Designing a minibinder against a bacterial nucleotidyltransferase domain

A histidine on one helix marks this site on the target, a bacterial nucleotidyltransferase domain-containing protein. Next to it is an arginine, farther along the helix is a hydrophobic stretch, and nearby lies a cluster of aspartates. Every structure and every effect on binding described here is computed, not measured.

Target sequence: MKSQVKGAEKVPKIALDALTQILRHVQPERVILFGSWARGEAGPDSDLDLLVVLPFEGPRHQVAITLLMALADLPVPKDLIVLRPEEWERDKNLPGTVAYPAAHEGVVIYAT

Starting binder, 69 residues: MTIRERFEYVRDAFRRGEAKIVEPRFLRRMEAAIDSGAINDDWEDIADPGLSSLIATLLFALVQLEARQ

Predicted complex (target, then binder):
Amino acid sequence: MKSQVKGAEKVPKIALDALTQILRHVQPERVILFGSWARGEAGPDSDLDLLVVLPFEGPRHQVAITLLMALADLPVPKDLIVLRPEEWERDKNLPGTVAYPAAHEGVVIYAT
Amino acid sequence: MTIRERFEYVRDAFRRGEAKIVEPRFLRRMEAAIDSGAINDDWEDIADPGLSSLIATLLFALVQLEARQ
């Protein structure tokens, strides 16, 4: 059963549209919405902040580019962070990492 | 082409209204990372997830600008 975190029923449509495209291209273990969209504070110029956890080989930036291309038609700026599952597990409770605020303030919009 | 030259190309396109995928926060963050040396011409070796996100945004912006011709 997929786990859900608080606020799942209030996920912005733009984030669900992003998730749909991500799932067409990769099989992530977890996708987390964070930042102003997760806090309900997004304005018209706010970045869609997503953290995507998946196993991958090769350079991290290449995975991020692939996902940015998959999201190219979404009409918002995007900030996309990619982590391997072991990096997520290592960092999610470690302050100062990008995973920490996502784990404690973000909204999990997909999990396996 | 150096990472700084790639950044300047995208920044200049933004100033002309031609790079909708980037925004001022990205430009500020990328410039600071380049100026401090955190992102340099060994950028393919950078493992930090946040710096990798900036690099990916820059490279994606370049692809989009080239597609527009």

The binder's third helix lies along the target from Arg60 and His61 to Ala72, while its second helix presents arginines to target Asp47, Asp49 and Asp79. All swaps are in the binder, and each mutant is compared with the parent sequence, the best design up to that point.

1. Problem: What do I3L in the first helix and Q64D in the third do? Solution: They are predicted to weaken binding. Neither position keeps steady contact with the target before or after, so the contacts do not explain the loss.

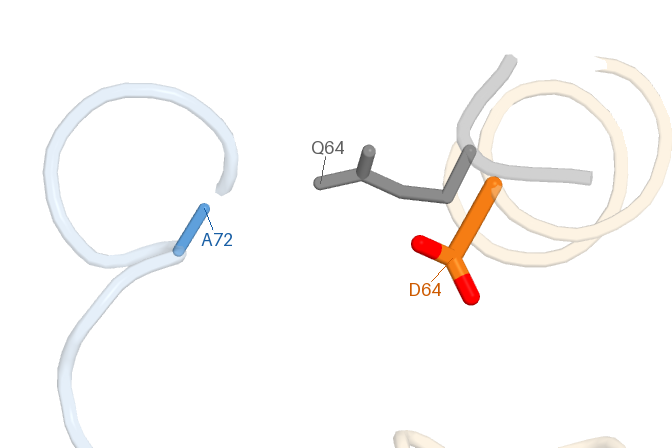
Q64D near target Ala72, with the old side chain gray, the new one orange and the target blue. Throughout, dashed lines are the polar contacts of just the one model drawn; a bond that most other predictions lack is treated as absent in the text.

2. Problem: How do S52N and L59V, both in the third helix, fare? Solution: Computed binding goes down sharply. Binder residue 52 still rests against target Arg60, and residue 59 against target Ile65. Asparagine may fit poorly where serine sat, or valine may suit the helix less than leucine, but this pair cannot separate the two.

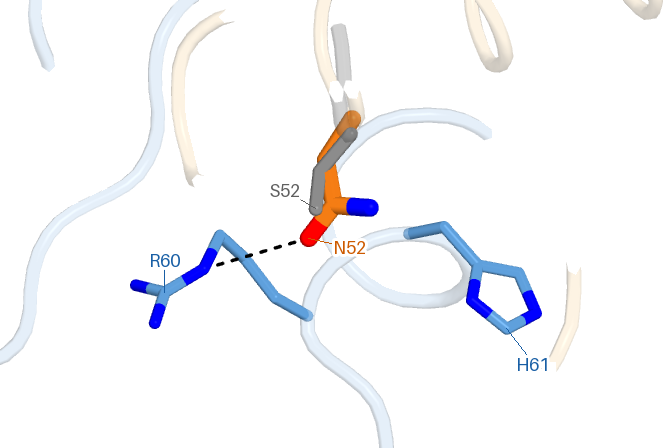
S52N beside target Arg60 and His61.

3. Problem: What follows from R25N in the second helix together with S52D? Solution: The mutant is inferior by the score. Binder Arg25 forms salt bridges with target Asp47, Asp49 and Asp79, whereas asparagine only grazes the first. Binder Asp52 adds hydrogen bonds to target His61, which apparently cannot make up for the lost charge pairing.

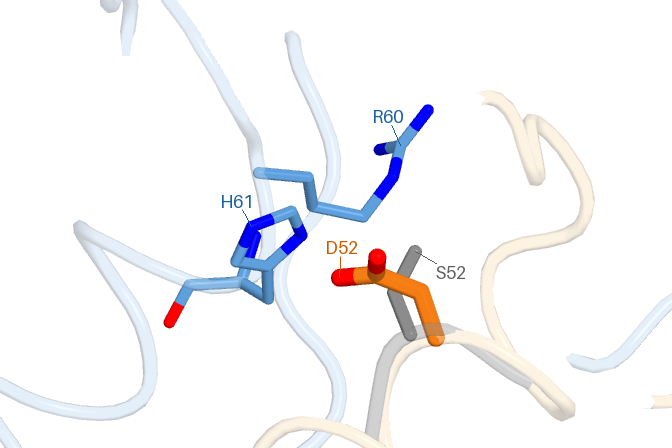
S52D with target Arg60 and His61.

4. Problem: What happens when the third helix takes I55Y and F60I? Solution: The pair is predicted to be severely damaging. Binder Tyr55 stays on target His61. Binder Ile60 keeps target Leu68 and Met69 but trades Ala72 for Ile65, and binder Ser53 loses its hydrogen bond to target Asp79. The altered shapes may seat the helix less well.

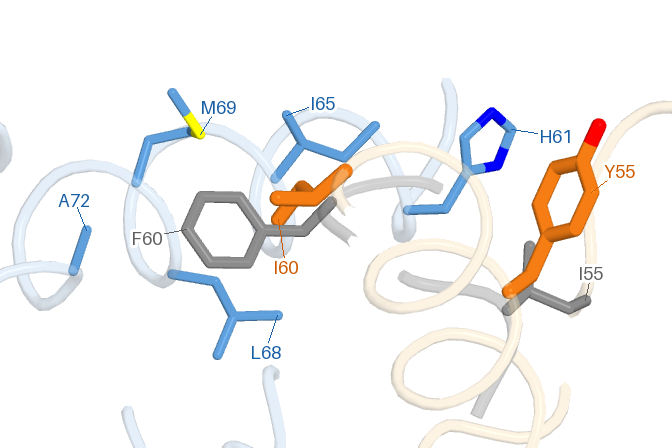
F60I and I55Y among target His61, Ile65, Leu68, Met69 and Ala72.

5. Problem: What about I21S in a loop and G50V early in the third helix? Solution: They are predicted to improve binding, and this mutant becomes the parent sequence. Binder residue 21 has no lasting contact in either form. Binder Gly50 only brushes target Ile81, while valine rests on target Val98. Replacing a flexible glycine may also steady the helix, though either swap could be responsible.

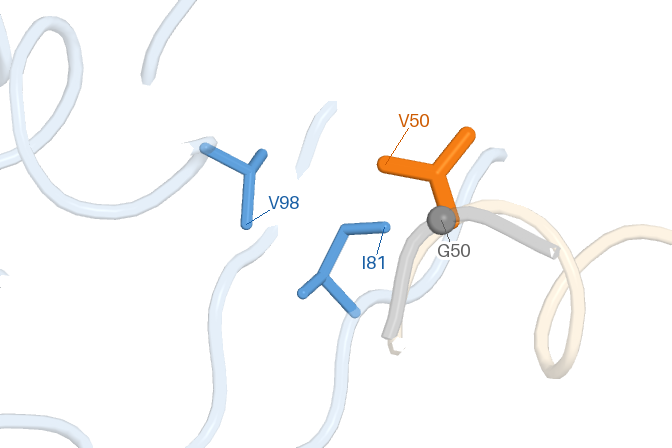
G50V near target Ile81 and Val98.

6. Problem: Does A47K, in the loop before the third helix, matter? Solution: It is predicted to be tolerated, without gain, and is not kept. Binder residue 47 hydrogen-bonds to target Arg60 through its backbone, which lysine supplies just as alanine does. The salt bridge from binder Arg25 to target Asp79, absent in this parent, reappears.

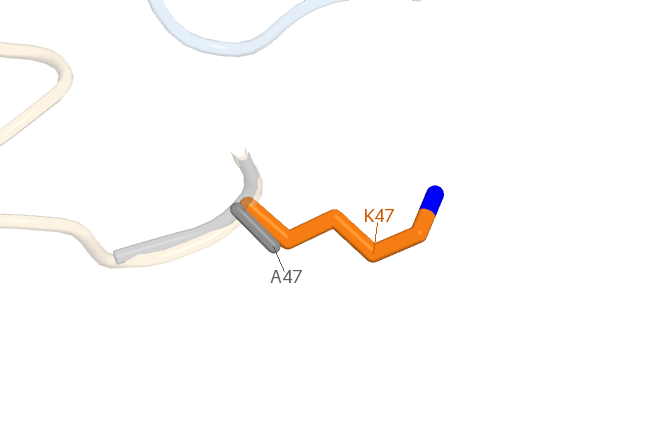
A47K, with no target residue close enough to draw.

7. Problem: How does M30F in the second helix compare? Solution: Computed binding stays level, and the parent sequence stands. Neither methionine nor phenylalanine steadily touches the target, so the interface probably feels little of this exchange.

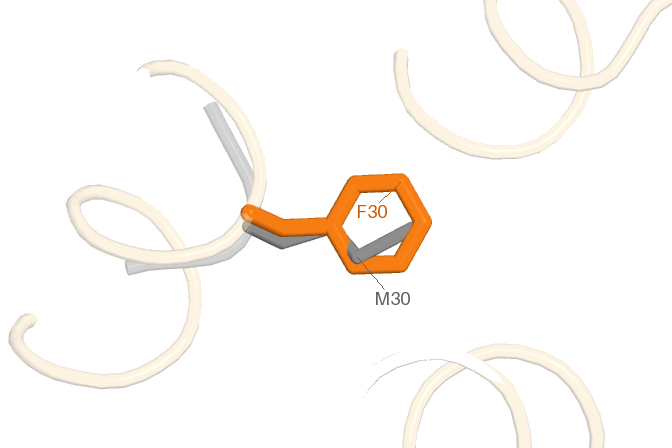
M30F, with no target residue within drawing range.

8. Problem: What do R29E in the second helix and L59R in the third bring? Solution: They are predicted to impair binding greatly. In the parent, binder Arg29 pairs with target Asp79 and binder Leu59 lies on target Ile65. The mutant cannot be placed reliably, so its contacts are unknown. Plausibly, acid now repels acid while a charge intrudes on a hydrophobic surface.

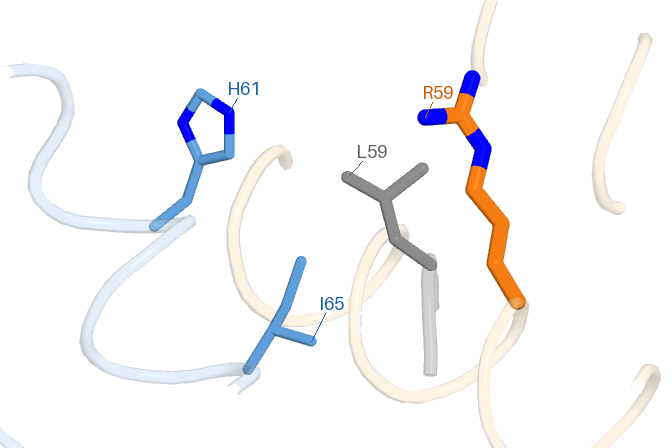
L59R laid onto the parent's pose, near target His61 and Ile65.

9. Problem: Where do the loop swap E44Y and the third-helix swap S53E lead? Solution: Computed binding drops steeply, and no dependable bound arrangement emerges. Binder Glu44 hardly meets target His61, but binder Ser53 hydrogen-bonds to target Asp79 and the backbone of Leu80. A longer, negative side chain beside that aspartate is the likelier cause, although it is not tested alone.

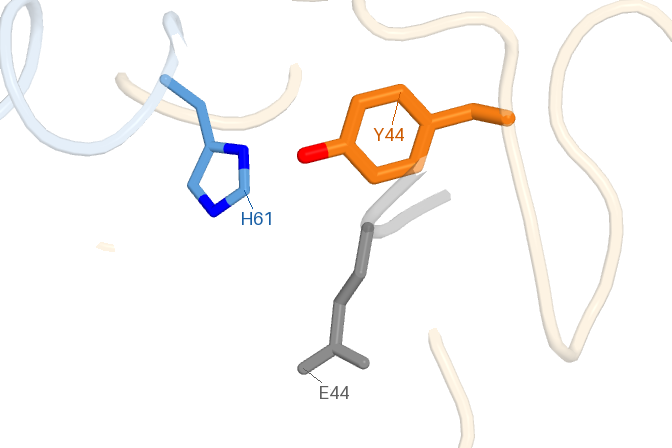
E44Y laid onto the parent's pose, beside target His61.

10. Problem: What is the effect of W43Y in a loop with I55N in the third helix? Solution: This mutant is far inferior by the score. Binder Trp43 and Ile55 both press against target His61, whereas tyrosine loses steady contact and asparagine scarcely reaches it. Binder Glu44 and Leu59 pick up contacts with the histidine, but these seem a poor substitute for the original nonpolar cover.

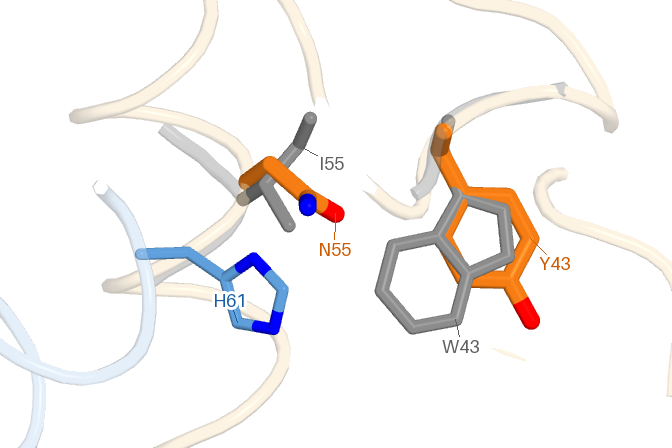
I55N and W43Y around target His61.

11. Problem: What does the loop make of A47L? Solution: Predicted binding is essentially unchanged, so alanine stays. The backbone hydrogen bond to target Arg60 persists, and binder Arg25 again reaches target Asp79. Leucine's extra hydrophobic bulk appears to find no partner.

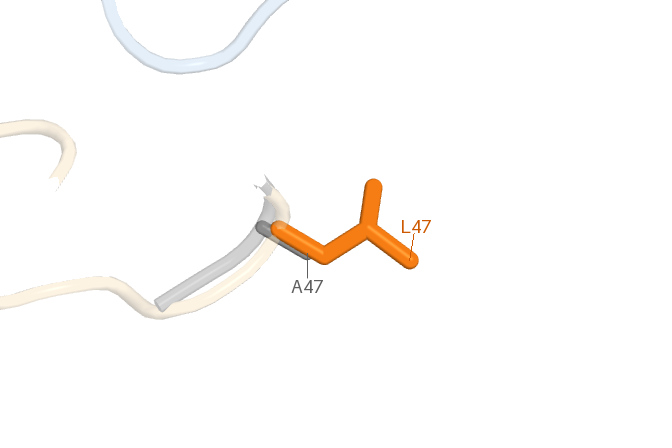
A47L, with no target residue near enough to show.

12. Problem: How does V63M, late in the third helix, turn out? Solution: It is predicted to strengthen binding and joins the parent sequence. Valine has no steady target contact, while the longer, flexible methionine reaches target Ile65, probably extending the hydrophobic interface. The bridge from binder Arg25 to target Asp79 also returns, but it has done so before without benefit.

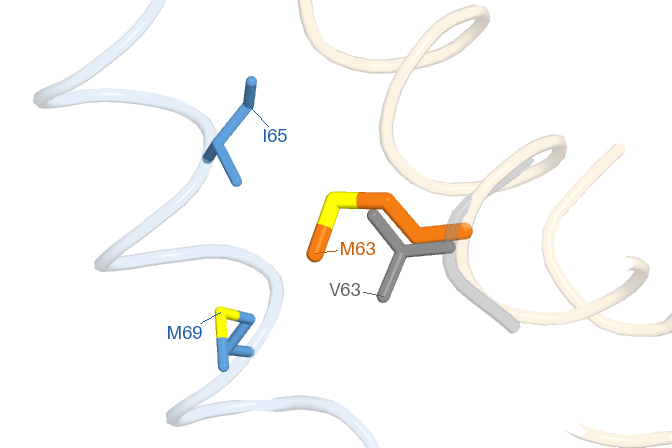
V63M near target Ile65 and Met69.

13. Problem: What comes of the loop swaps E23S and A47D? Solution: Computed binding goes up, and both are carried forward. Binder Glu23 holds a negative charge close to target Asp47; serine replaces that likely repulsion with a hydrogen bond and still touches target Pro77. Binder Pro24 and Arg25 settle against target Asp45 and Asp47, respectively. The binder's own new Asp47 gains a salt bridge to target Arg60, though it also approaches the like-charged target Glu87.

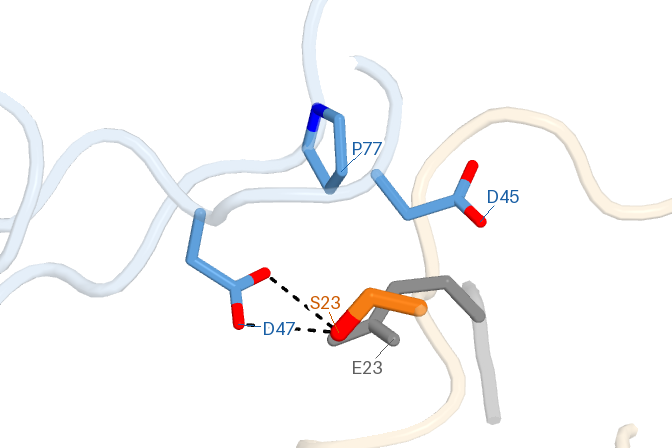
E23S with target Asp45, Asp47 and Pro77.

14. Problem: How does the third helix respond to P49L and A56Y? Solution: The swaps are predicted to be highly damaging. Binder Leu49 adds target Val98 to its contacts, and binder Tyr56 reaches beyond target His61 and Ala64 to Ile65, Leu68 and Leu80. Yet binder Trp43 leaves target His61, and binder Asp47 and Ser52 each lose a contact with target Arg60. The large ring may wedge the helix out of place, or proline may be needed to shape its start.

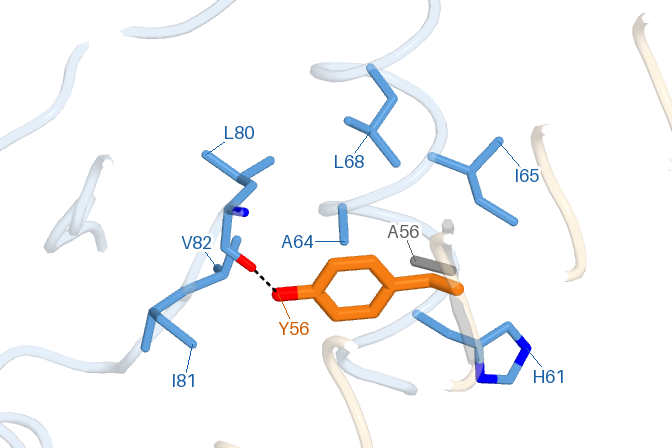
A56Y among target His61, Ala64, Ile65, Leu68 and Leu80.

15. Problem: Does the loop swap E44H alter anything? Solution: The mutant is level with its parent by the score and is set aside. Either side chain only skims target His61, which suggests that charge matters little at this position.

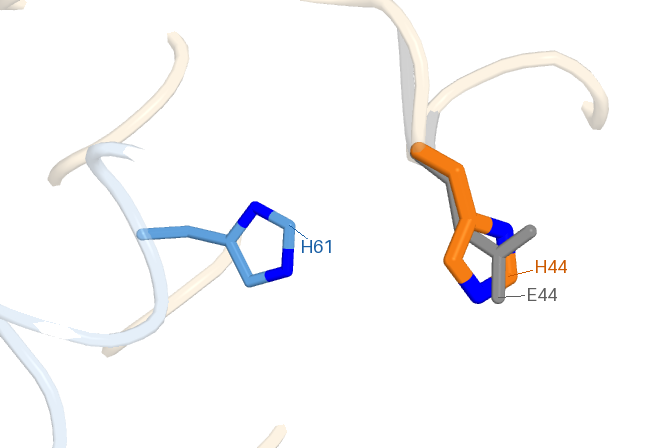
E44H beside target His61.

16. Problem: What results from S21A in a loop and V50S in the third helix? Solution: Computed binding holds about steady, and the parent sequence remains. Binder residue 21 still grazes target Pro77 and Lys78. Binder Ser50 touches target Val98 more lightly than valine does, and binder Arg29 loses its bridge to target Asp79. The fifth mutant's gain may therefore owe more to removing glycine or isoleucine than to valine's packing.

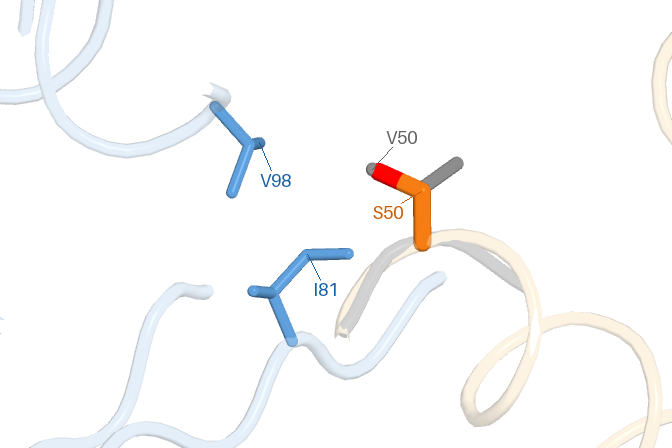
V50S near target Ile81 and Val98.

17. Problem: What if S23F in a loop accompanies L59K in the third helix? Solution: Together they are predicted to weaken binding. Binder Phe23 lies against target Asp47, Pro77 and Asp79 but cannot make serine's hydrogen bond, and binder Lys59 remains on target Ile65. A greasy ring among acids and a charge near a hydrophobic patch could each contribute.

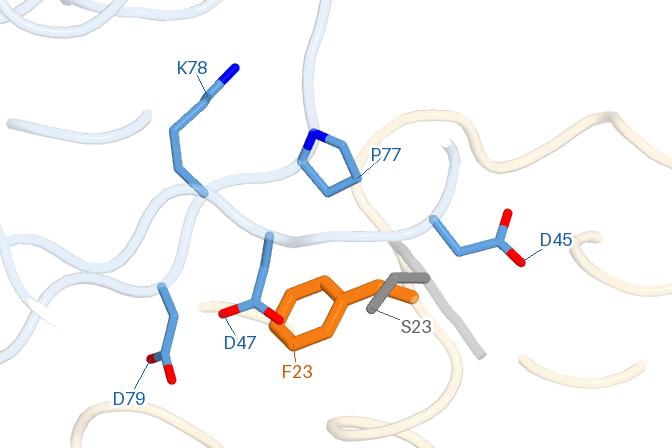
S23F with target Asp45, Asp47, Pro77, Lys78 and Asp79.

18. Problem: What does D47Q do in the binder's loop? Solution: It is predicted to be tolerated, with no advantage, and is not adopted. Glutamine keeps the backbone hydrogen bond to target Arg60 while shedding both the salt bridge and the like-charge encounter with target Glu87. Those effects may cancel, pointing to E23S as the main source of the thirteenth mutant's gain.

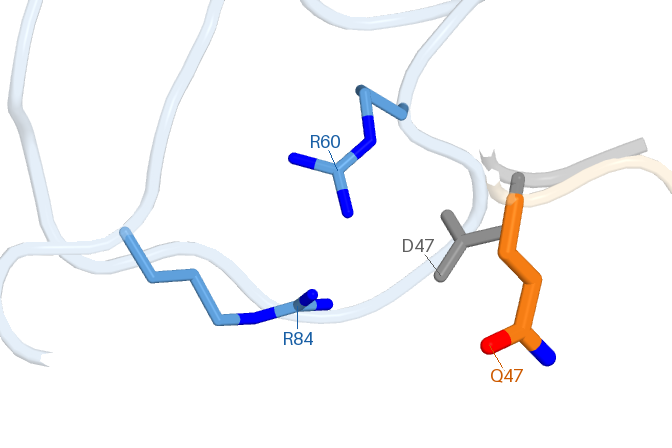
D47Q near target Arg60 and Arg84.

19. Problem: How do L59V and F60Y fare in the third helix? Solution: Computed binding hardly moves, and the parent sequence is retained. Binder Val59 still meets target Ile65, and binder Tyr60 covers target Leu68 and Met69, though no longer Ala72. Keeping an aromatic ring seems sufficient. Valine's acceptance here also casts suspicion on S52N in the second mutant, although the backgrounds differ.

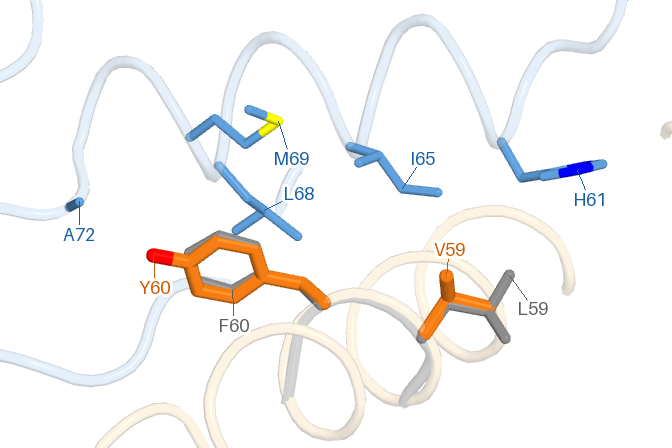
F60Y and L59V along target His61, Ile65, Leu68, Met69 and Ala72.

The best design overall is the thirteenth mutant, carrying I21S, E23S, A47D, G50V and V63M. It is far superior to the start by the score, and its interface is predicted with confidence.

Final sequence: MTIRERFEYVRDAFRRGEAKSVSPRFLRRMEAAIDSGAINDDWEDIDDPVLSSLIATLLFALMQLEARQ

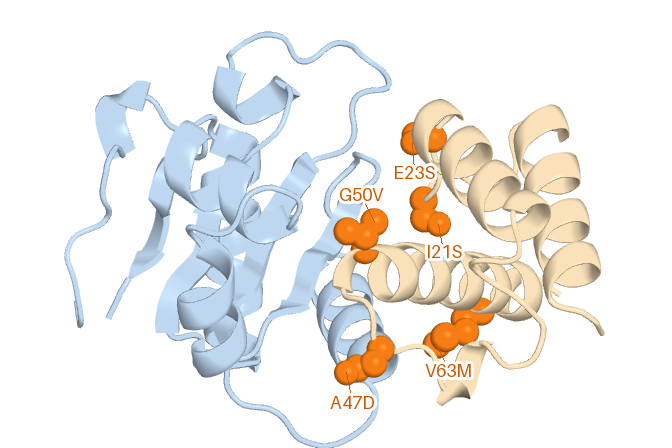
The whole final complex, with the target pale blue, the binder pale orange and side chains that differ from the start as orange spheres.

What, then, does this target want? At its aspartate cluster, the predictions favor binder arginines at 25 and 29 and small hydrogen-bonding serines at 23 and 53. Around target Arg60 and His61, they favor the nonpolar cover of binder Trp43 and Ile55, with compact Pro49, Ser52 and Ala56 where the helix runs close. Along the target's hydrophobic stretch, they favor an aliphatic residue at binder position 59, an aromatic ring at 60 and methionine at 63, although that methionine's contact is not steady in the final complex. Binder positions 30, 44 and 47 accept the single swaps tried, and 50 takes valine or serine.

Most of these preferences are inferred from paired swaps. Within that limit, the predictions argue against acids facing the aspartates, charges on the hydrophobic stretch, thinner cover over the histidine, and bulky side chains that add contacts of their own while displacing those of their neighbors.